Q: What surface of the target does the binder cover?

A: The target is a gentisate 1,2-dioxygenase from Pseudomonadota, possibly just one domain of it. The binder, a helical minibinder of 94 residues, lies across a face of beta strands and an adjoining helix, where hydrophobic side chains are flanked by polar and charged ones. All structures and binding effects here are computed predictions, not laboratory measurements.

Q: These are the starting sequences.

Target: MQLLPKGFASRVARTTDSTIYHVVEGSGQVTIGNETFHFTAKDIFVVPTWHGVSFQTTEDTVLFSFSDKPVQEALGLFREARY

Binder: AELVKKYGKIKKPNKKKVKKFIKLADKKKKKIKKLLKAAGINNKKLYKELDKYVYALKIFVVFGVRSPELFEKLTKKVQKHKKKFIKLLKKIVA

A model of the two together, with the target as the first chain:
Amino acid sequence: MQLLPKGFASRVARTTDSTIYHVVEGSGQVTIGNETFHFTAKDIFVVPTWHGVSFQTTEDTVLFSFSDKPVQEALGLFREARY
Amino acid sequence: AELVKKYGKIKKPNKKKVKKFIKLADKKKKKIKKLLKAAGINNKKLYKELDKYVYALKIFVVFGVRSPELFEKLTKKVQKHKKKFIKLLKKIVA
């Protein structure tokens, strides 16, 4: 579970896992690859493997996520890049 | 905790979005099991803990915003089962 304050703007990151996000509360934009999506409470979106992702919140935001990252890390397969 | 108090009185789960999460979560669970099988990991307890973790995620998505009490309870269950799954996974691959 991640808490992102209102007005938060993340750096772009890519990771080898894929992640399902559930917006518990909040609103803003998520940029995945070259596309930007607006999100609000109860929205669900997927960040595919090795896609650049960044978040720009317009309200305090609570995210739940489900990812294969812990399994990739345990098997030595996880890789990341930050920009 | 504060976000649950602020929005916890809104009890309108979106059926379409809940069904989407369940479908995606089950798909990702299957992909994780394939990755574990490919790595030679066949531990029955680990697979059961993954099932419990995914179930806890689904229950949270369905019910977790209905009250501050449910939010806290179901968040703790998700964290508990996630920790159990990761702990067992690390022991197996160590």

How do they meet?

A: The binder's second helix runs from target K42 and D43, past I20 and F66, to V71 and L75. Its third and fourth helices cover target V24, F64, F66 and P70 to A74. Each candidate carries substitutions in the binder and is compared with the template, the best design so far.

Q: What does K to G at position 12 do?

A: Predicted affinity rises, and this candidate becomes the template. The loop lysine's backbone hydrogen-bonds to target K42, whereas glycine only grazes it. Binder P13 now meets target H22 and binder K20 rests on I44, although binder L35 and L36 lose contacts with the target helix. A more flexible loop may let its neighbors settle differently.

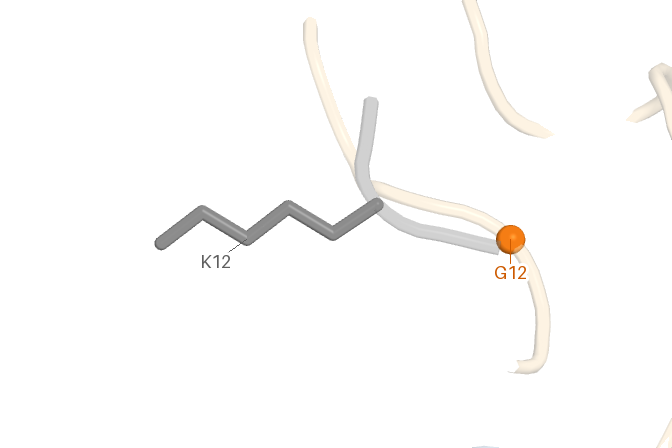
K to G at position 12, with the old binder laid onto the new pose; close-ups show old side chains in gray, new ones in orange and target residues, where near enough, in blue. Only one of the repeated predictions is pictured each time, with dashes for its possible hydrogen bonds; some don't hold up in repeat predictions, and the text doesn't count them.

Q: And K to R at position 31?

A: Predicted affinity is lower, so the template stays. This second-helix lysine has no lasting contact, and arginine merely brushes target S18. Elsewhere, binder V61 leaves target F64 and binder K20 stops packing against I44, so any cost seems indirect.

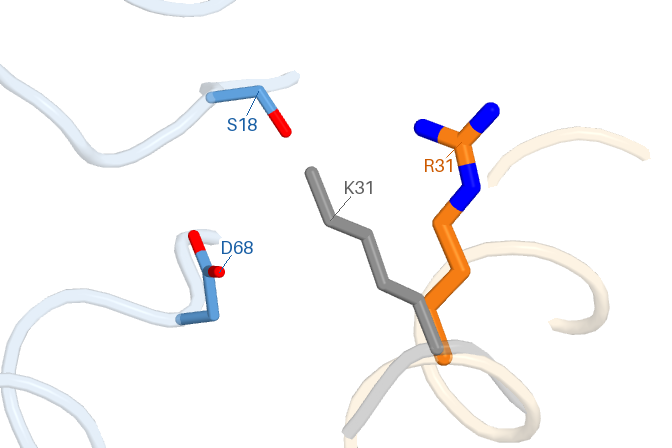
K to R at position 31, beside target S18 and D68.

Q: What about K to D at position 17?

A: This is expected to be a weaker binder and is set aside. The lysine, in the second helix, lies against target K42 and forms a salt bridge with D43. Aspartate scarcely reaches K42 and I44, and puts a negative charge near an acidic residue, which probably adds to the cost of the lost bridge.

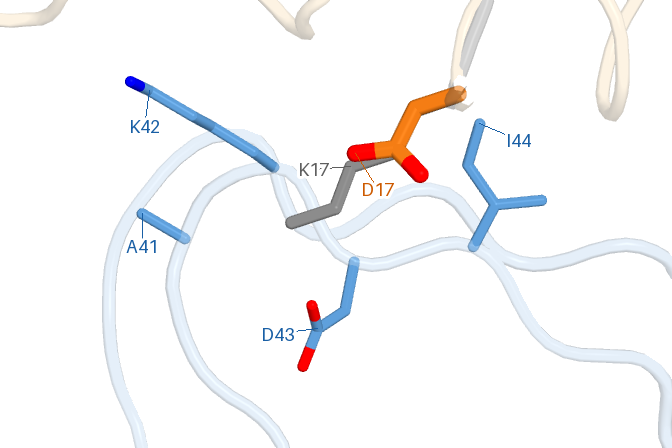
K to D at position 17, with target A41, K42, D43 and I44.

Q: How does I to V at position 32 fare?

A: Predicted affinity falls sharply, and the template keeps isoleucine. From the second helix, isoleucine touches target F66 and D68, while valine, one carbon smaller, retains only D68. Binder contacts with target I44 and F64 also go, though binder L35 regains the target helix. The local change alone does not clearly explain so large a drop.

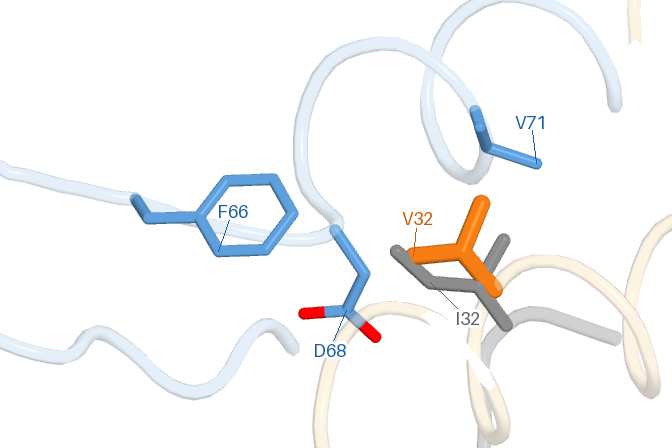
I to V at position 32, near target F66, D68 and V71.

Q: What follows from L to Y at position 24?

A: It is predicted to be very damaging and is dropped. Both side chains reach from the second helix to target I20 and V46. With tyrosine, however, binder K20 loses its hydrogen bond to the backbone of target I44, and binder P13 leaves H22. The bulkier ring may push this end of the binder out of place.

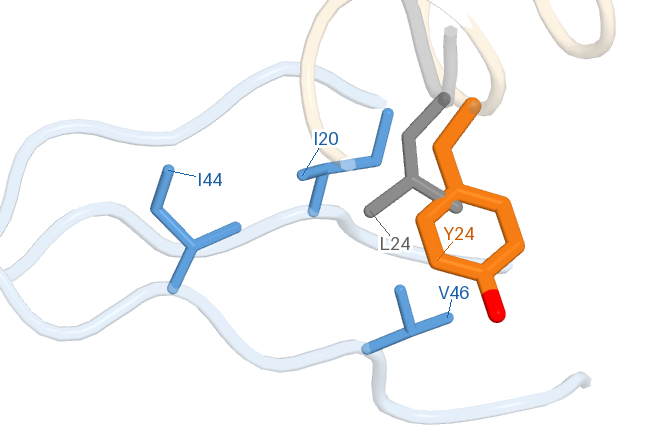
L to Y at position 24, with target I20, I44 and V46.

Q: What about K to L at position 28, L to I at position 57 and L to Q at position 89?

A: Together they lower predicted affinity, and none is kept. Leucine at 28 still lies against target I20, F66 and S67 but cannot make the lysine's hydrogen bonds to S18. Isoleucine at 57 preserves contact with target F64 and F66, and glutamine at 89 adds a hydrogen bond to the backbone of P70. The lost S18 bonds are a plausible cause, though no substitution is isolated.

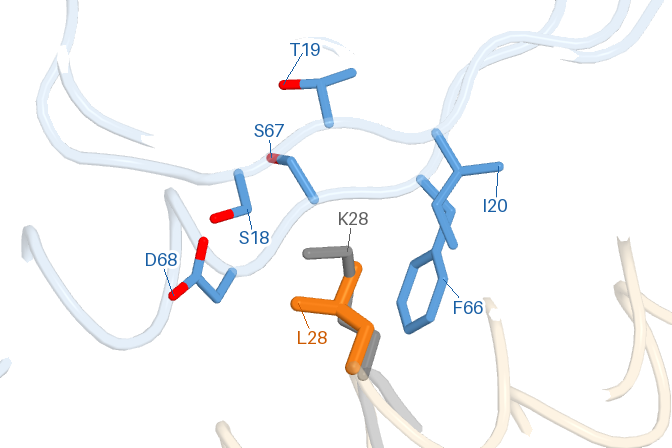
K to L at position 28, among target S18, I20, F66 and D68.

Q: And I to N at position 32?

A: It is predicted to be tolerated, with no clear gain, so the template stands. Asparagine gives up target F66, as valine does, but touches V71 as well as D68. Losing F66 therefore cannot by itself explain the valine result. A polar amide may suit this spot beside an aspartate.

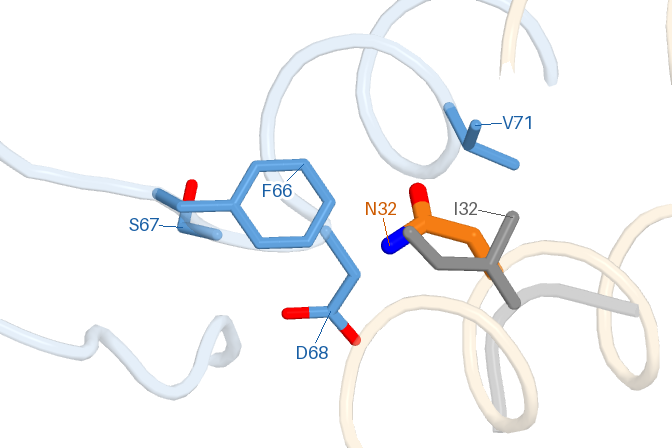
I to N at position 32, with target F66, S67, D68 and V71.

Q: What do V to Y at position 65 and T to Q at position 75 do?

A: The pair is predicted to be advantageous and enters the template. The loop valine hardly reaches target V24, whereas tyrosine rests against V24 and K42 and hydrogen-bonds to H22. A ring with a hydroxyl suits such a mixed patch. In the fourth helix, the longer glutamine lies against target M1, which threonine only skims. Either substitution, or both, could supply the gain.

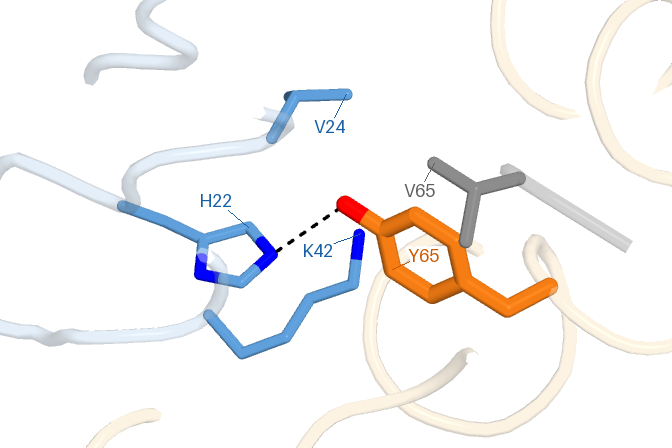
V to Y at position 65, with target H22, V24 and K42.

Q: What about A to N at position 39, Y to W at position 53 and L to N at position 57?

A: Predicted affinity is higher, and all three join the template. Position 39 stays on target L75. In the third helix, tryptophan offers target F66 a broader ring, while asparagine at 57 keeps F66 but loses F64. Farther away, binder Y7 gains target V24 and V62, and binder I10 gains K42. The benefit may come from a shift in overall fit, and cannot be assigned to one substitution.

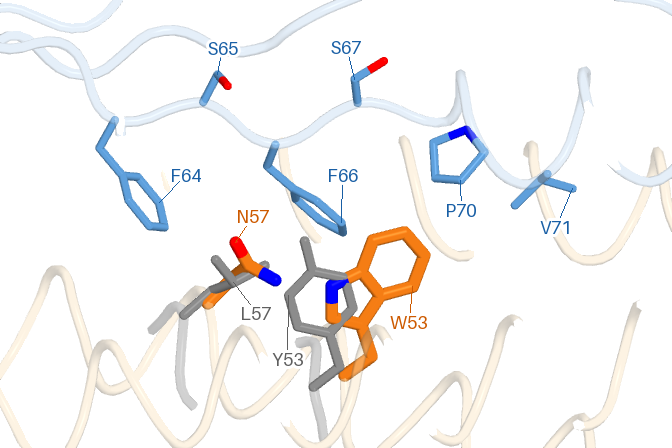
L to N at position 57 and Y to W at position 53, near target F64, F66 and V71.

Q: How does L to Y at position 89 turn out?

A: This is expected to be a far weaker binder and is not kept. The fourth-helix leucine fits against target V71 and A74, but with tyrosine no reliable binding arrangement emerges. The ring may be too large to sit against the target helix, although there are no new contacts to check this against.

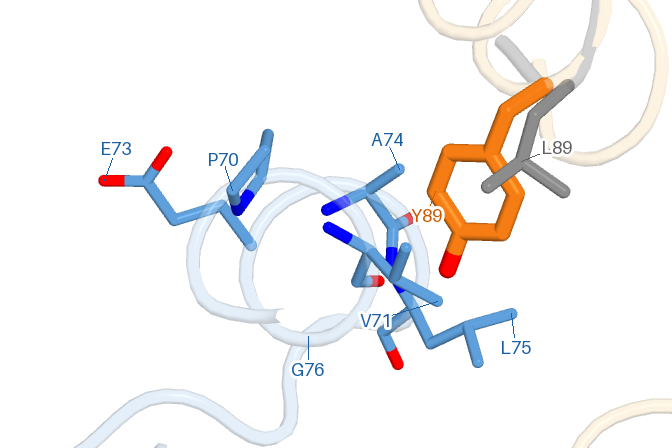
L to Y at position 89, laid onto the template's pose beside target P70, V71, A74 and L75.

Q: And F to V at position 21 with L to F at position 88?

A: Predicted affinity falls steeply, leaving the template in place. The second-helix phenylalanine spans target I20, I44 and F64, whereas valine reaches only I44. Neither residue at 88 has a persistent target contact. A gap over the hydrophobic strands is the likelier cause, though an effect of position 88 on the fold remains possible.

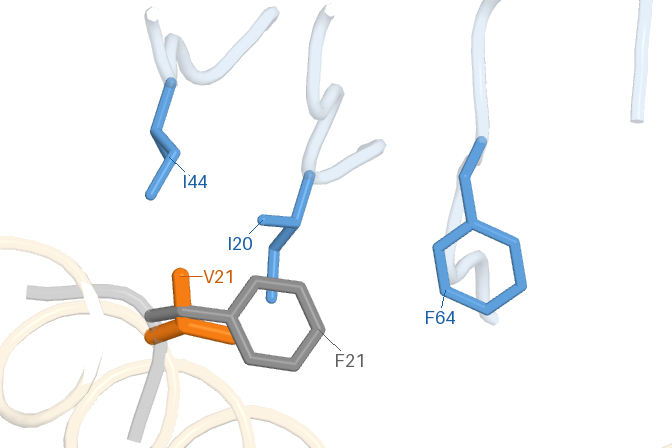
F to V at position 21, with target I20, I44 and F64.

Q: What comes of P to K at position 13 and K to Y at position 17?

A: They are predicted to be highly damaging and are discarded. The loop proline sits against target H22 and K42, and lysine there holds neither. Tyrosine at 17 spreads over target H22, K42, D43 and I44 but cannot form the salt bridge. Broader contact apparently fails to repay these losses, whose shares are unknown.

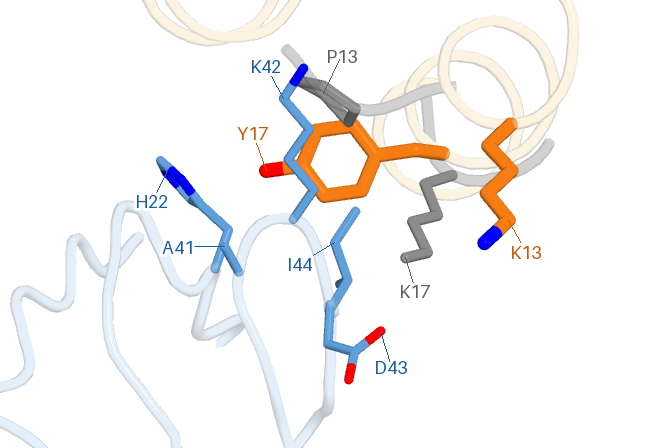
K to Y at position 17 and P to K at position 13, near target H22, K42, D43 and I44.

Q: What does I to G at position 41 do?

A: Predicted affinity is about the same, and the template is retained. This loop isoleucine only grazes target L75, so glycine removes little. Binder W53 and I86 pick up target V71, without evident benefit.

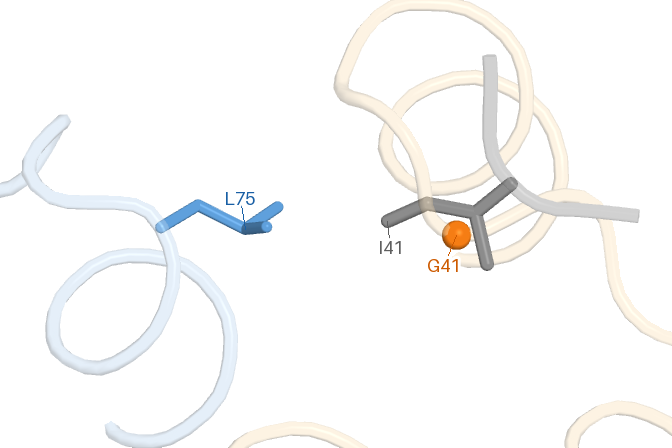
I to G at position 41, beside target L75.

Q: And I to V at position 86?

A: It is predicted to be tolerated but is not carried forward. Both residues reach target P70 from the fourth helix, so the smaller hydrophobic side chain seems sufficient.

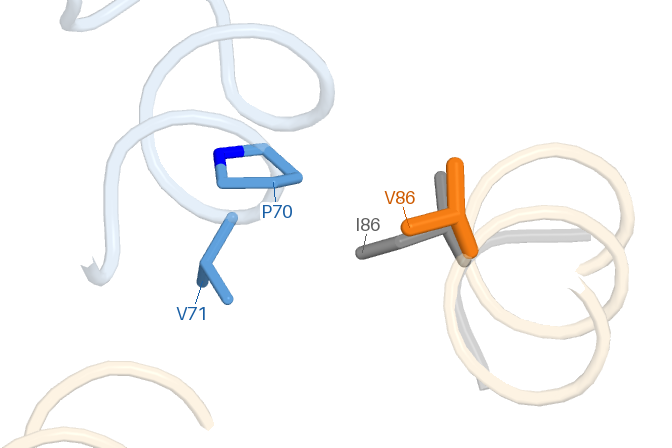
I to V at position 86, with target P70 and V71.

Q: What about K to I at position 33?

A: Predicted affinity holds roughly level, and the template stays. Neither side chain at this second-helix position keeps hold of the target, which fits the lack of effect.

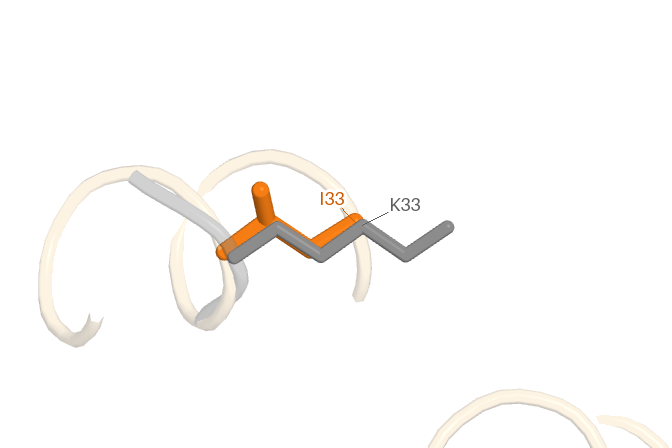
K to I at position 33, with no target residue near enough to draw.

Q: How do K to Q at position 28, K to D at position 82 and V to E at position 93 fare?

A: Predicted affinity is much lower, so none is adopted. Glutamine at 28 keeps the hydrogen bonds to target S18 and adds one to the backbone of F66. It loses the packing against I20 and S67 and the salt bridge that lysine makes with D68 in this template, although binder K31 now pairs with D68. Aspartate at 82 loses a faint touch on target P70, and glutamate at 93 puts a charge against hydrophobic L75. Any of these could contribute.

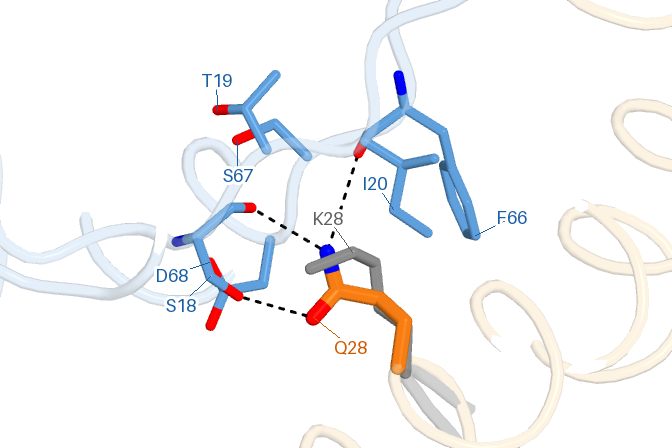
K to Q at position 28, among target S18, I20, F66, S67 and D68.

Q: What about L to Y at position 35, F to R at position 85 and L to M at position 89?

A: This candidate is expected to be a much weaker binder and is set aside. Tyrosine at 35 keeps target L75 but loses L77. Arginine at 85 scarcely meets target V71, which phenylalanine covers, and methionine at 89 shifts from V71 toward L75. Uncovering V71 may matter, but several contacts with target F64 also vanish, and the causes cannot be separated.

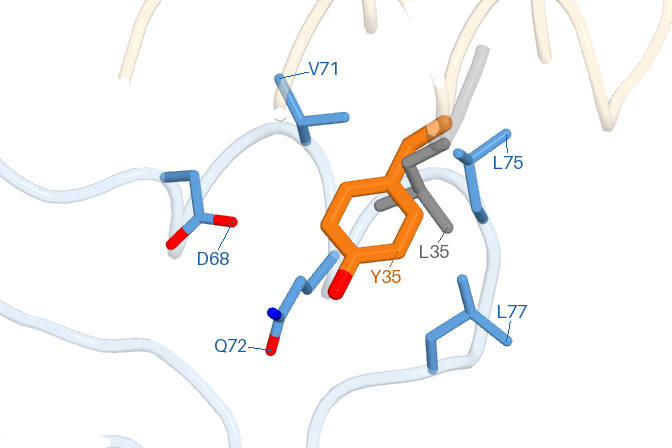
L to Y at position 35, near target V71, L75 and L77.

Q: And A to V at position 25, V to A at position 54 and V to A at position 78?

A: Predicted affinity barely moves, and the template is unchanged. Position 25 stays against target F66, while the alanines at 54 and 78 nearly lose F66 and F64, respectively. The larger residue at 25 may compensate, or those contacts may matter little.

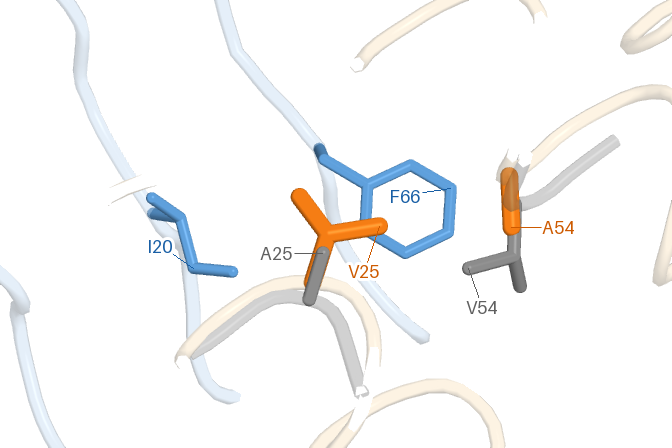
A to V at position 25 and V to A at position 54, with target I20 and F66.

Q: What does N to S at position 14 do?

A: It is predicted to be neutral and is not taken up. One small polar loop residue replaces another, and neither has a stable contact with the target.

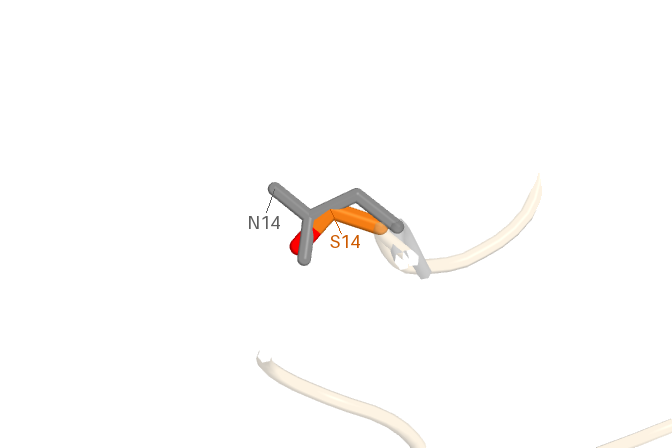
N to S at position 14, with no target residue within drawing range.

Q: Which design is best overall?

A: The template from the ninth candidate, which carries G12, N39, W53, N57, Y65 and Q75. Its predicted affinity is far higher than the starting design's, and its interface is modelled with confidence.

Final binder: AELVKKYGKIKGPNKKKVKKFIKLADKKKKKIKKLLKANGINNKKLYKELDKWVYANKIFVVFGYRSPELFEKLQKKVQKHKKKFIKLLKKIVA

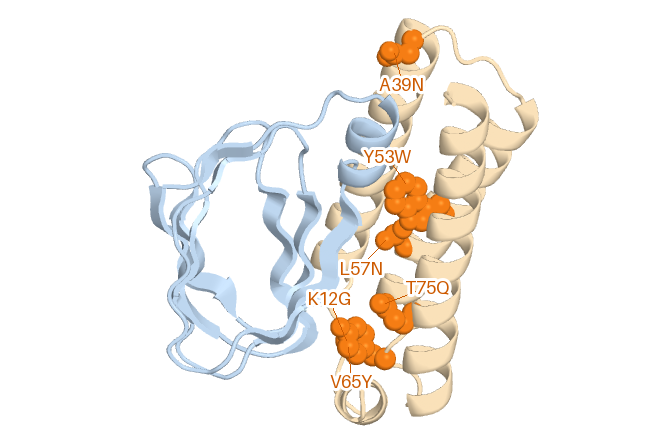
The final complex, with the target pale blue, the binder pale orange and side chains that differ from the start as orange spheres.

Q: What does this target want from a binder?

A: The predictions favor close hydrophobic cover of the strands and helix. On the binder, that means a large ring at 21 over target I20, I44 and F64, leucine at 24 against I20 and V46, and F85 and L89 against V71. They also favor lysines at 17 and 28, paired with target D43 and D68, and a flexible G12 next to P13. Binder Y65 by target H22 and W53 on F66 belong to favorable combinations. The evidence for positions 13, 21, 28, 53, 65 and 85 comes only from grouped substitutions.

The predictions argue against tyrosine at 24 or 89, aspartate at 17, arginine at 31 and valine at 32, although asparagine is tolerated there. Binder positions 14, 33, 41 and 86 accept the substitutions tried, with little predicted effect.